Antibody variants against an Anopheles galectin

The antibody Fv in this series covers a patch of an Anopheles galectin made of several beta strands and their neighbouring loops, including stretches near both ends of the chain.

Target sequence: MALMLPIFNPEMPCLGAILGGLQPGKKIIVQGTLTADRFNINLQYGPEVDPRDDTALHLSIRPGDRRIVRNTYVDQCWQDEERSGGCPISTGEPFTLEIRVKDTHYSIRFNDEKYCTFSHRMPFEMVNFIHLGAGASIDSVLETF

Starting design: VH: QVQLQESGPGLVKPSETLSLTCTVSGFSISRHRWHWVRQAPGKGLEWLGVIDRDGYTYYNTPFTSRLTISVDTSKNQFSLKLSSVTAADTAVYYCAREDVATLDHWGQGTLVTVSS VL: EIVLTQSPDFQSVTPKEKVTITCRASQSIILYLHWYQQKPDQSPKLLIKHTSILESGIPSRFSGSGSGTDFTLTINSLEAEDAATYYCQQYNSNSWTFGQGTKLEIK

Predicted complex (target, then binder):
Amino acid sequence: MALMLPIFNPEMPCLGAILGGLQPGKKIIVQGTLTADRFNINLQYGPEVDPRDDTALHLSIRPGDRRIVRNTYVDQCWQDEERSGGCPISTGEPFTLEIRVKDTHYSIRFNDEKYCTFSHRMPFEMVNFIHLGAGASIDSVLETF
Amino acid sequence: QVQLQESGPGLVKPSETLSLTCTVSGFSISRHRWHWVRQAPGKGLEWLGVIDRDGYTYYNTPFTSRLTISVDTSKNQFSLKLSSVTAADTAVYYCAREDVATLDHWGQGTLVTVSS
Amino acid sequence: EIVLTQSPDFQSVTPKEKVTITCRASQSIILYLHWYQQKPDQSPKLLIKHTSILESGIPSRFSGSGSGTDFTLTINSLEAEDAATYYCQQYNSNSWTFGQGTKLEIK
């Protein structure tokens, strides 16, 4: 069952509902600590994870590989990966992730530093769930302006 | 330690523009969101607006036509301009830093009096 | 605009008393509410964030609760230094608002 944002100290993995979808200027802030070498965050069109619903932004944080993979998932198919920029966060260290919705792209920051942008491949207005996979302990998930 | 300090004229004439600057030390202004909040003498706190790291602003609705918040990263400063002031704009003006949707550091405040 | 209405506006209190301050929102703000404390001639200070989470360094006699439209700040066993004005503040919308304040004075 999906949790309402804001979410504090959830059991992992967790699913959060984004009521009314995303809009320009909105941001999602995730604070937590990585506990494994892979942690996935998905902004989805719906709540399902197996098979996963269409995903407008997939972030796969992989400190052991020194990368964060960005992609979309459409009709049960992964699309083109974006992999540049390394991995600015480490297993065992606290992190703050910010995903900001802009008109043309998501702006992604880790620990208040610009990390990348990700151009919209799918309408952001239809995003109504965030799924946080295993691999981190999460202190908070906020949706603010 | 992060410190914020408001500066600007303490007296402004009616119909003119109130202009204040917040100088940030101990922290880079490009890394957070920055707010202005005011408090009329003997009254409560009133949120004015915020500017983010990308220059995007949100203003409290009554002020949208009169308020401009801007940032100067080279000076590590952000500023407030409030046009067409009246006596109702007499207040202590605070600048504040946002950390994860909280105002965790505040300036000491500066009184601005609107009087002829 | 989301209006926050605090109760009471003013209260004379005795040390060691349990004190309750309420904040009511004009529409649901879920859990997007903070409490600030302002002592005379000082800047506001963050007290409780996200409805119920104490800011670092804040004494455990302070607690916050509520959801939706109704929120409460509680001071268990009031101390003299708690004499101050308390403000709730919502951040559910892109236009933040404060409550009008609740002033606590020592009898």
């Amino acid at each position: 069952m999906a949790l309402m944002l804001p979410i504090f100290n959830p059991e992992m993995p967790c699913l959060g509902a984004i009521l009314g979808g995303l809009q320009p200027g909105k941001k999602i802030i995730v604070q937590g600590t990585l506990t494994a070498d892979r942690f996935n965050i998905n902004l989805q069109y719906g709540p399902e994870v197996d098979p996963r619903d269409d995903t407008a932004l997939h972030l796969s944080i992989r400190p052991g590989d020194r990368r964060i993979v960005r992609n979309t998932y459409v009709d049960q198919c992964w699309q083109d990966e974006e992999r540049s920029g390394g991995c600015p966060i480490s297993t065992g260290e606290p992190f703050t992730l910010e995903i900001r919705v802009k008109d043309t792209h998501y702006s992604i920051r880790f620990n208040d530093e610009k990390y990348c942008t990700f151009s919209h491949r799918m309408p952001f207005e239809m995003v109504n769930f965030i799924h946080l996979g295993a691999g981190a302990s999460i202190d908070s998930v906020l949706e603010t302006f | 330690q992060v410190q914020l300090q408001e500066s600007g004229p303490g007296l402004v004439k009616p119909s003119e523009t109130l202009s204040l600057t917040c100088t940030v030390s101990g922290f880079s202004i490009s890394r957070h969101r920055w707010h202005w909040v005011r408090q009329a003498p003997g009254k409560g706190l009133e949120w004015l607006g915020v500017i983010d790291r990308d220059g995007y602003t949100y203003y409290n609705t009554p002020f949208t036509s009169r308020l401009t918040i801007s940032v100067d990263t080279s000076k590590n400063q952000f500023s407030l301009k409030l046009s067409s002031v009246t006596a109702a704009d007499t207040a202590v003006y605070y600048c504040a830093r946002e950390d994860v949707a909280t105002l965790d550091h505040w300036g000491q405040g500066t009184l601005v009096t609107v009087s002829s | 605009e989301i209006v926050l209405t605090q109760s009471p506006d003013f209260q004379s209190v005795t040390p060691k008393e349990k004190v309750t301050i309420t904040c009511r929102a004009s529409q649901s703000i879920i859990l997007y509410l903070h409490w600030y404390q302002q002592k005379p001639d000082q800047s506001p200070k963050l007290l409780i964030k996200h409805t119920s989470i104490l800011e670092s360094g804040i004494p455990s006699r302070f607690s916050g609760s509520g959801s939706g439209t109704d929120f409460t700040l509680t001071i268990n066993s009031l101390e003299a230094e708690d004499a101050a004005t308390y403000y709730c503040q919502q951040y559910n919308s892109n236009s933040w608002t404060f409550g009008q304040g609740t002033k606590l004075e020592i009898k």

All structures here are generated by a model, and the effects on binding are predicted from those interfaces rather than measured. Binder residues carry the label VH or VL and are numbered sequentially along each chain, not by an antibody scheme. Each trial makes one or two swaps in the template, the best design so far, and is compared with it.

Trial 1. What does VH R53D, in CDR-H2, do to the starting design?

Result: The variant is predicted to bind better and becomes the template. The arginine forms salt bridges with target Glu98 and Asp112, but also holds its positive charge near target Lys27 and Arg109. Aspartate instead pairs with target Arg100 and Arg109. Trading repulsion for attraction probably outweighs the lost bridges.

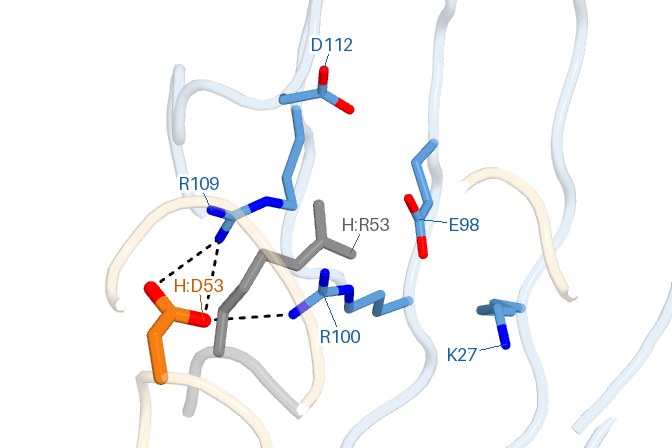
VH R53D near target Glu98, Arg100, Arg109 and Asp112, with the old side chain gray, the new one orange and target residues blue. Only one of the repeated predictions is pictured each time, with dashes for its possible hydrogen bonds; a bond that most other predictions lack is treated as absent in the text.

Trial 2. How does VH R33D, in CDR-H1, fare?

Result: It comes out far ahead in the prediction and is carried forward. The arginine lies against target Arg100, close to Lys27, and hydrogen-bonds to the backbone of target Phe145. Aspartate gives up that bond but forms salt bridges with both basic residues. Again, the likely benefit is a negative charge facing a positive surface.

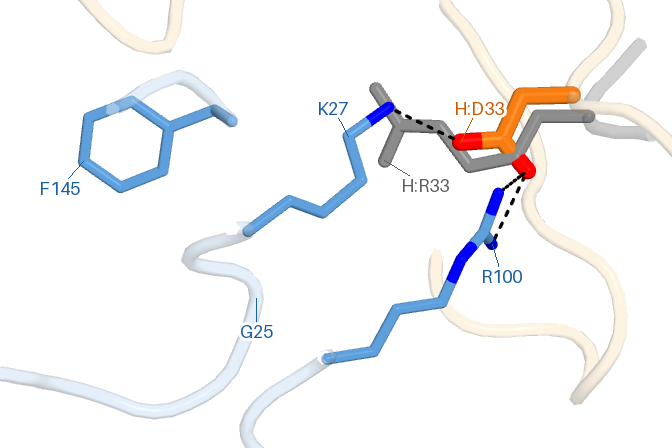
VH R33D with target Lys27, Arg100 and Phe145.

Trial 3. What happens when VH D53Q puts an amide in CDR-H2?

Result: The design underperforms in silico, and the template stays. In the template, the aspartate bridges to target Arg100, Lys102, Arg109 and Lys114. Glutamine only rests against Arg109 and hydrogen-bonds to it, which suggests that polarity cannot replace charge within this basic cluster.

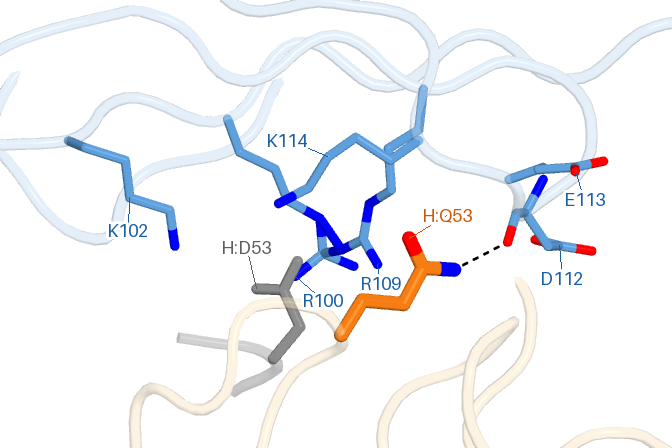
VH D53Q with target Arg100, Lys102, Arg109 and Lys114.

Trial 4. What is the effect of VH Y58L, in CDR-H2?

Result: The swap is predicted to be neutral and is not kept. Tyrosine touches target Gly25 and hydrogen-bonds to the backbone of target Pro24. Leucine leans on target Phe145 instead, while VH Tyr56 takes over the Pro24 bond, so losses and gains may cancel.

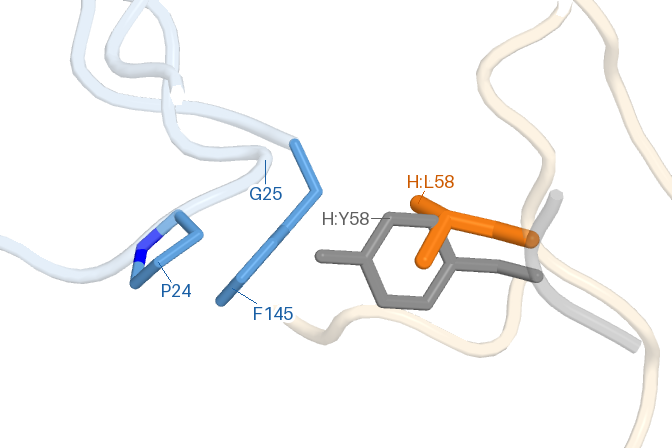
VH Y58L with target Pro24, Gly25 and Phe145.

Trial 5. How does the design respond to VL Y91R, in CDR-L3?

Result: It is predicted to bind far worse. Tyrosine sits against target Thr144. Arginine reaches target Phe145 and bonds to its backbone, but brings a positive charge close to target Lys27. Elsewhere, VH Tyr58 loses its contacts with target Pro24 and Gly25. Repulsion and the loss of aromatic packing are plausible causes.

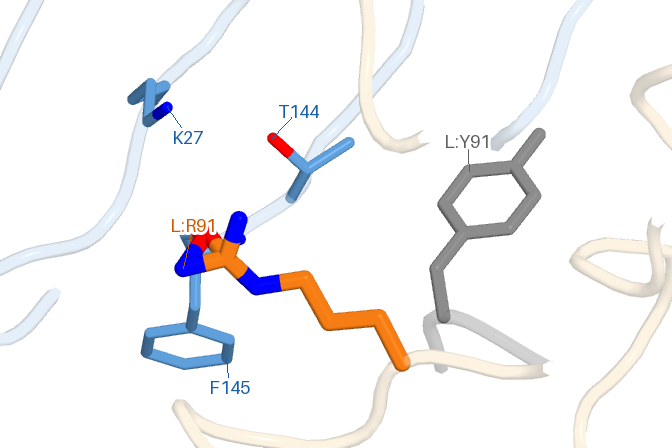
VL Y91R with target Lys27, Thr144 and Phe145.

Trial 6. What do VH D53W and VH Y56Q do together in CDR-H2?

Result: The pair comes out behind in the prediction. Tryptophan lies across target Arg100, Arg109 and Asp112 but cannot make the aspartate's salt bridges. VH Tyr56 contacts target Lys102 and hydrogen-bonds to target Asp103, whereas glutamine only grazes Lys102. A cost from the lost charge would agree with trial 3, though the swaps are not separated.

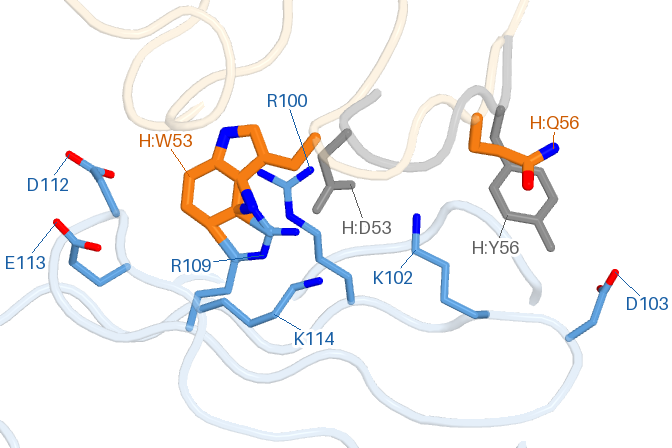
VH D53W and VH Y56Q with target Arg100, Lys102, Asp103 and Arg109.

Trial 7. What follows from VH D52T, in CDR-H2, combined with VL Y32D, in CDR-L1?

Result: The combination is predicted to be strongly deleterious. Threonine loses the salt bridge from VH Asp52 to target Lys102. VL Tyr32 rests on target Pro6 and bonds to the backbone of target Glu143, while the shorter aspartate hardly reaches either. Either loss, or both, could account for the drop.

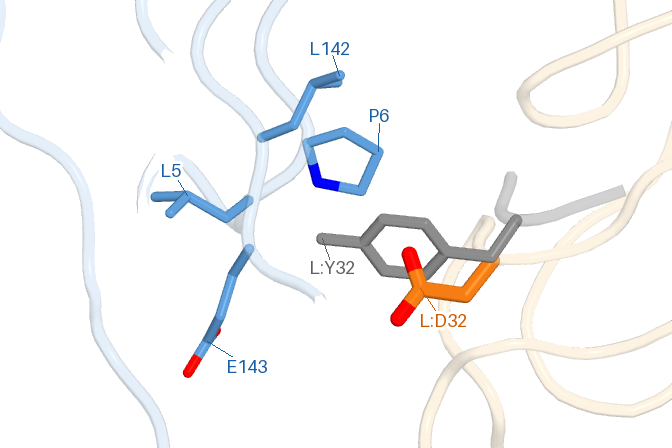
VL Y32D with target Leu5, Pro6, Leu142 and Glu143.

Trial 8. Where does VH D54S, in CDR-H2, leave the design?

Result: It comes out about level in the prediction, and the template is unchanged. Salt bridges to target Lys102 and Lys114 give way to a hydrogen bond with Lys102. This charge seems dispensable, perhaps because neighbouring VH Asp53 engages the same lysines.

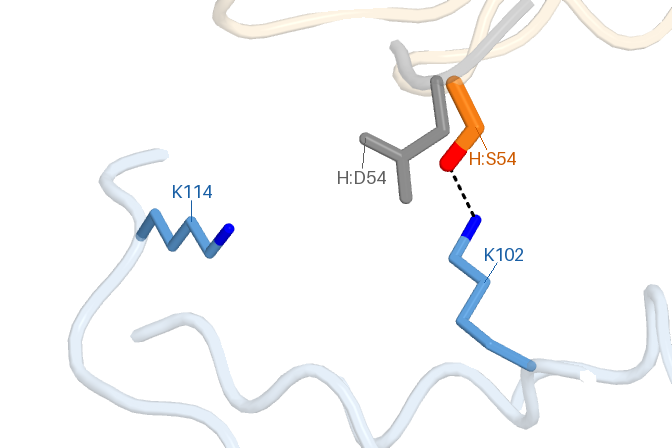
VH D54S with target Lys102 and Lys114.

Trial 9. How does VL H50L, in CDR-L2, compare with the template?

Result: It underperforms in silico by a wide margin. Histidine and leucine both nestle against target Phe8 and Leu142, so the local contacts do not explain the drop. Small shifts occur elsewhere, such as VL Ile30 leaving target Met4, but none is a clear cause.

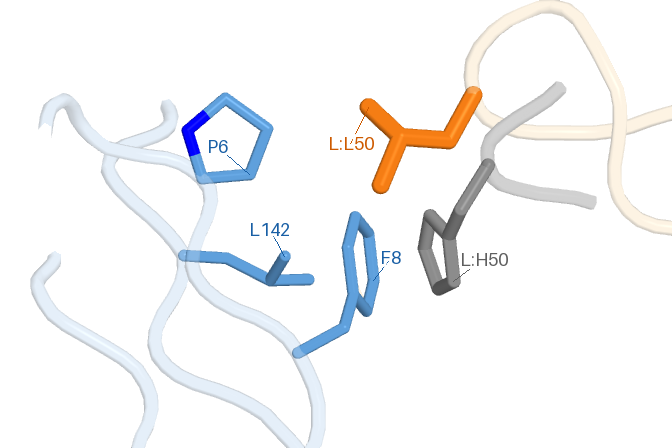
VL H50L with target Pro6, Phe8 and Leu142.

Trial 10. What comes of VH R31K, in CDR-H1, together with VH D54E?

Result: The variant is predicted to bind worse, although both charges are preserved. Lysine keeps the arginine's salt bridge to target Glu113, but loses its packing against Asp112 and Glu113, and a backbone hydrogen bond to target Arg109 replaces the bond to target Asn111. The longer glutamate keeps the bridge to target Lys114 and bonds to target His105, but merely touches Lys102. Altered geometry may matter at either site.

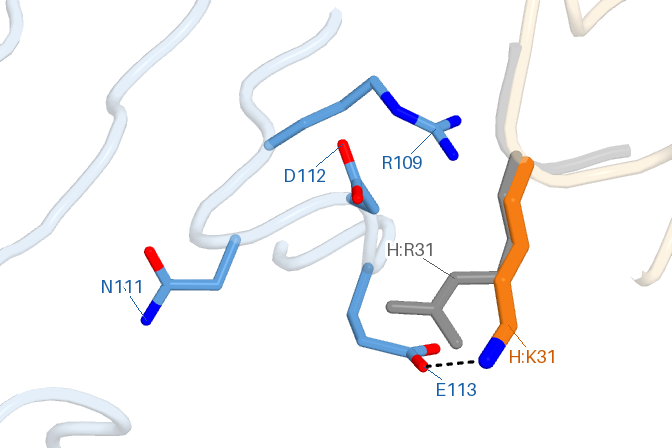
VH R31K with target Arg109, Asn111, Asp112 and Glu113.

Trial 11. What about VH R31P paired with VH D53E?

Result: This pair is predicted to be deleterious. Proline gives up the arginine's bonds to target Asn111 and Glu113. Glutamate bridges only to Arg109 in the target's basic cluster, and the backbone of VH Ser30 loses its bond to that residue. Aspartate's shorter reach may suit the cluster better, but proline could also be disturbing CDR-H1.

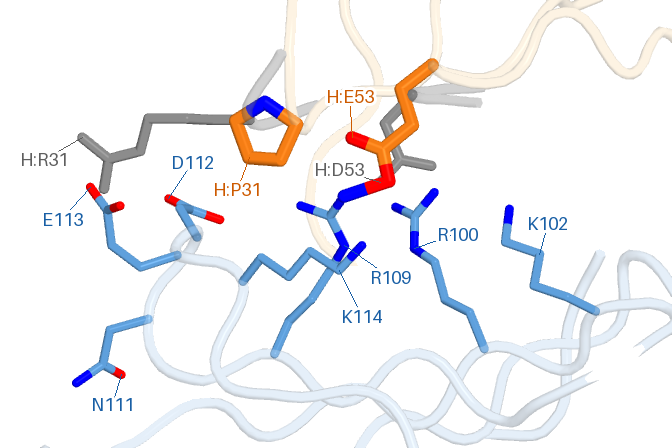
VH R31P and VH D53E with target Arg100, Lys102, Arg109, Asn111 and Glu113.

Trial 12. What does VH R31S do on its own?

Result: The design performs about the same in silico, and the swap is not kept. The arginine's links to target Asn111, Asp112 and Glu113 disappear, while serine's backbone bonds to target Arg109 and VH His32 settles against Asp112. These may compensate, so losing the arginine's contacts is unlikely by itself to explain trials 10 and 11.

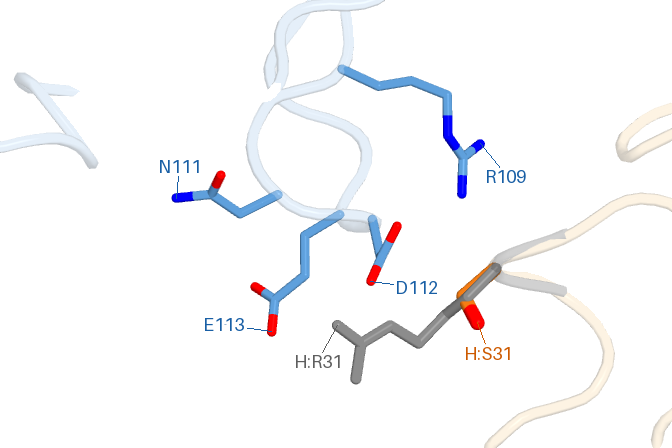
VH R31S with target Arg109, Asn111, Asp112 and Glu113.

Trial 13. How do VH Y56L, in CDR-H2, and VL N94R, in CDR-L3, fare together?

Result: The variant outperforms the template in silico, and both swaps are carried forward. Leucine makes no lasting contact, giving up the tyrosine's hold on target Lys102 and Asp103. Arginine lies against target Phe145, as the asparagine does. The contacts do not explain the gain, and neither swap can be credited alone.

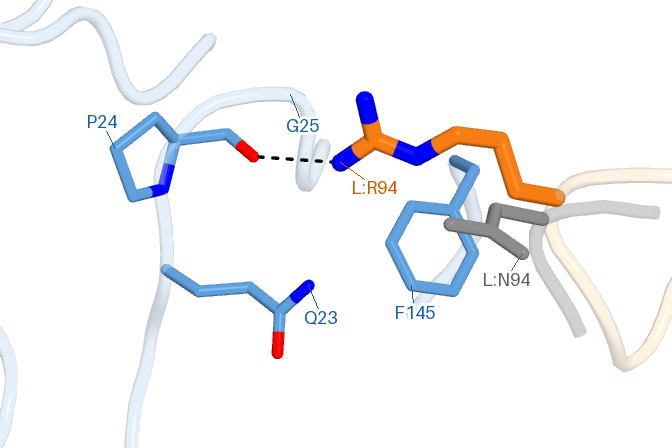
VL N94R with target Gln23, Pro24, Gly25 and Phe145.

Trial 14. What happens to this template with VH D53R and VH D54S?

Result: It comes out far behind in the prediction. Arginine regains the bridges to target Glu98 and Asp112, but sits close to the like charges of target Lys27, Arg100 and Arg109. Serine turns a salt bridge with target Lys102 into a hydrogen bond. Since VH D54S alone is predicted to be neutral in trial 8, the charge reversal probably does most of the damage, mirroring trial 1.

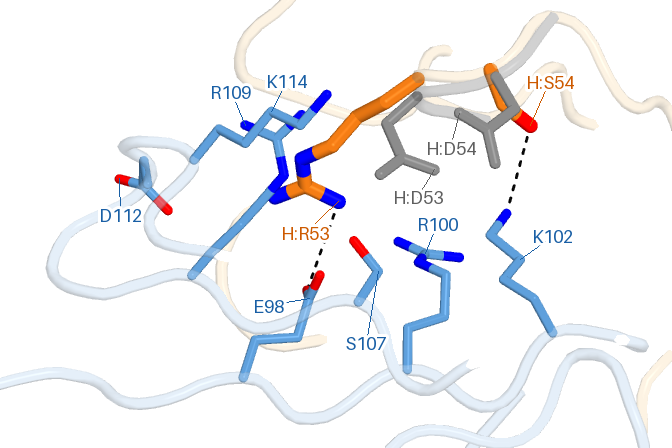
VH D53R and VH D54S with target Glu98, Arg100, Lys102, Arg109 and Asp112.

Trial 15. What is the effect of VH D99E, in CDR-H3?

Result: The swap is predicted to be neutral, and the template stays. Either acid sits near the negative charge of target Asp112, so the added length presumably leaves any repulsion in place.

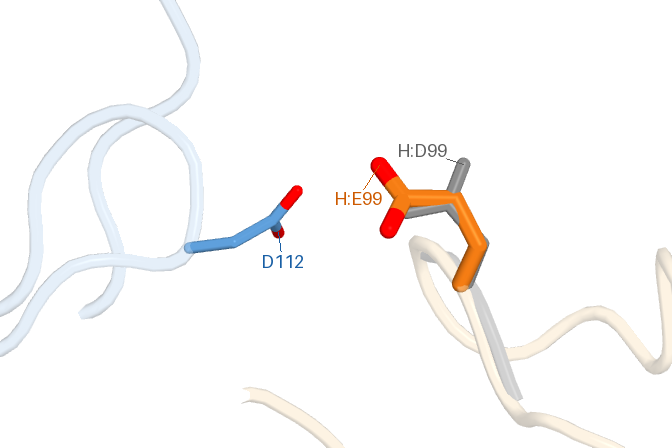
VH D99E with target Asp112.

Trial 16. How does VL N92Y, in CDR-L3, affect the design?

Result: The variant is predicted to bind about as well and is not adopted. Asparagine and tyrosine both only brush target Phe145, so the larger ring apparently finds nothing more to grip.

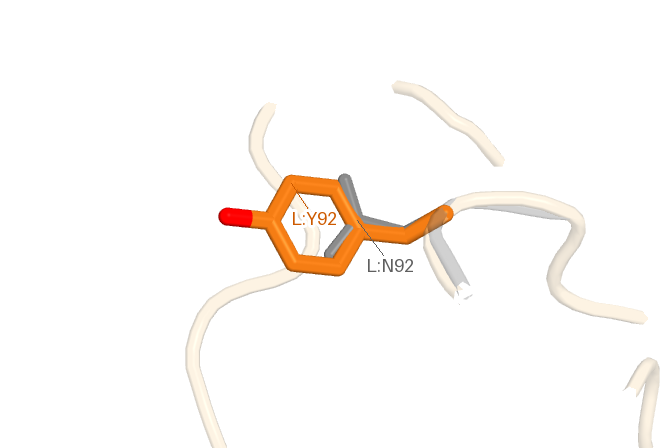
VL N92Y, with no target residue close enough to be drawn.

The best design overall is the template from trial 13, carrying VH R33D, VH R53D, VH Y56L and VL N94R. It is predicted to bind far better than the start, and its interface is modelled with confidence.

Final design: VH: QVQLQESGPGLVKPSETLSLTCTVSGFSISRHDWHWVRQAPGKGLEWLGVIDDDGLTYYNTPFTSRLTISVDTSKNQFSLKLSSVTAADTAVYYCAREDVATLDHWGQGTLVTVSS VL: EIVLTQSPDFQSVTPKEKVTITCRASQSIILYLHWYQQKPDQSPKLLIKHTSILESGIPSRFSGSGSGTDFTLTINSLEAEDAATYYCQQYNSRSWTFGQGTKLEIK

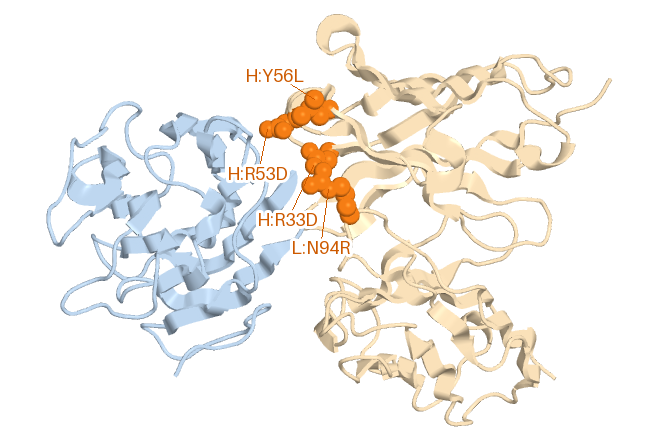
The whole final complex, with the target pale blue, the binder pale orange and the side chains that differ from the start as orange spheres.

Above all, the predictions favor negative charge facing the target's Lys27, Arg100, Lys102 and Arg109. Aspartates at VH 33 and VH 53 have the clearest support, with VH Asp52 and VH Glu98 adding salt bridges. On the less polar patch of target Pro6, Phe8 and Thr144, the predictions favor keeping the rings of VL His50 and VL Tyr91. VL Tyr32 probably belongs with them, though it is changed only alongside VH Asp52. VH Leu56 and VL Arg94 are favored as a pair.

There appears to be room for serine at VH 31 or VH 54, leucine at VH 58, glutamate at VH 99 and tyrosine at VL 92. What the predictions advise against is an uncharged residue at VH 53, leucine at VL 50, and arginine at VH 33, VH 53 or VL 91, where it meets the target's own positive charges.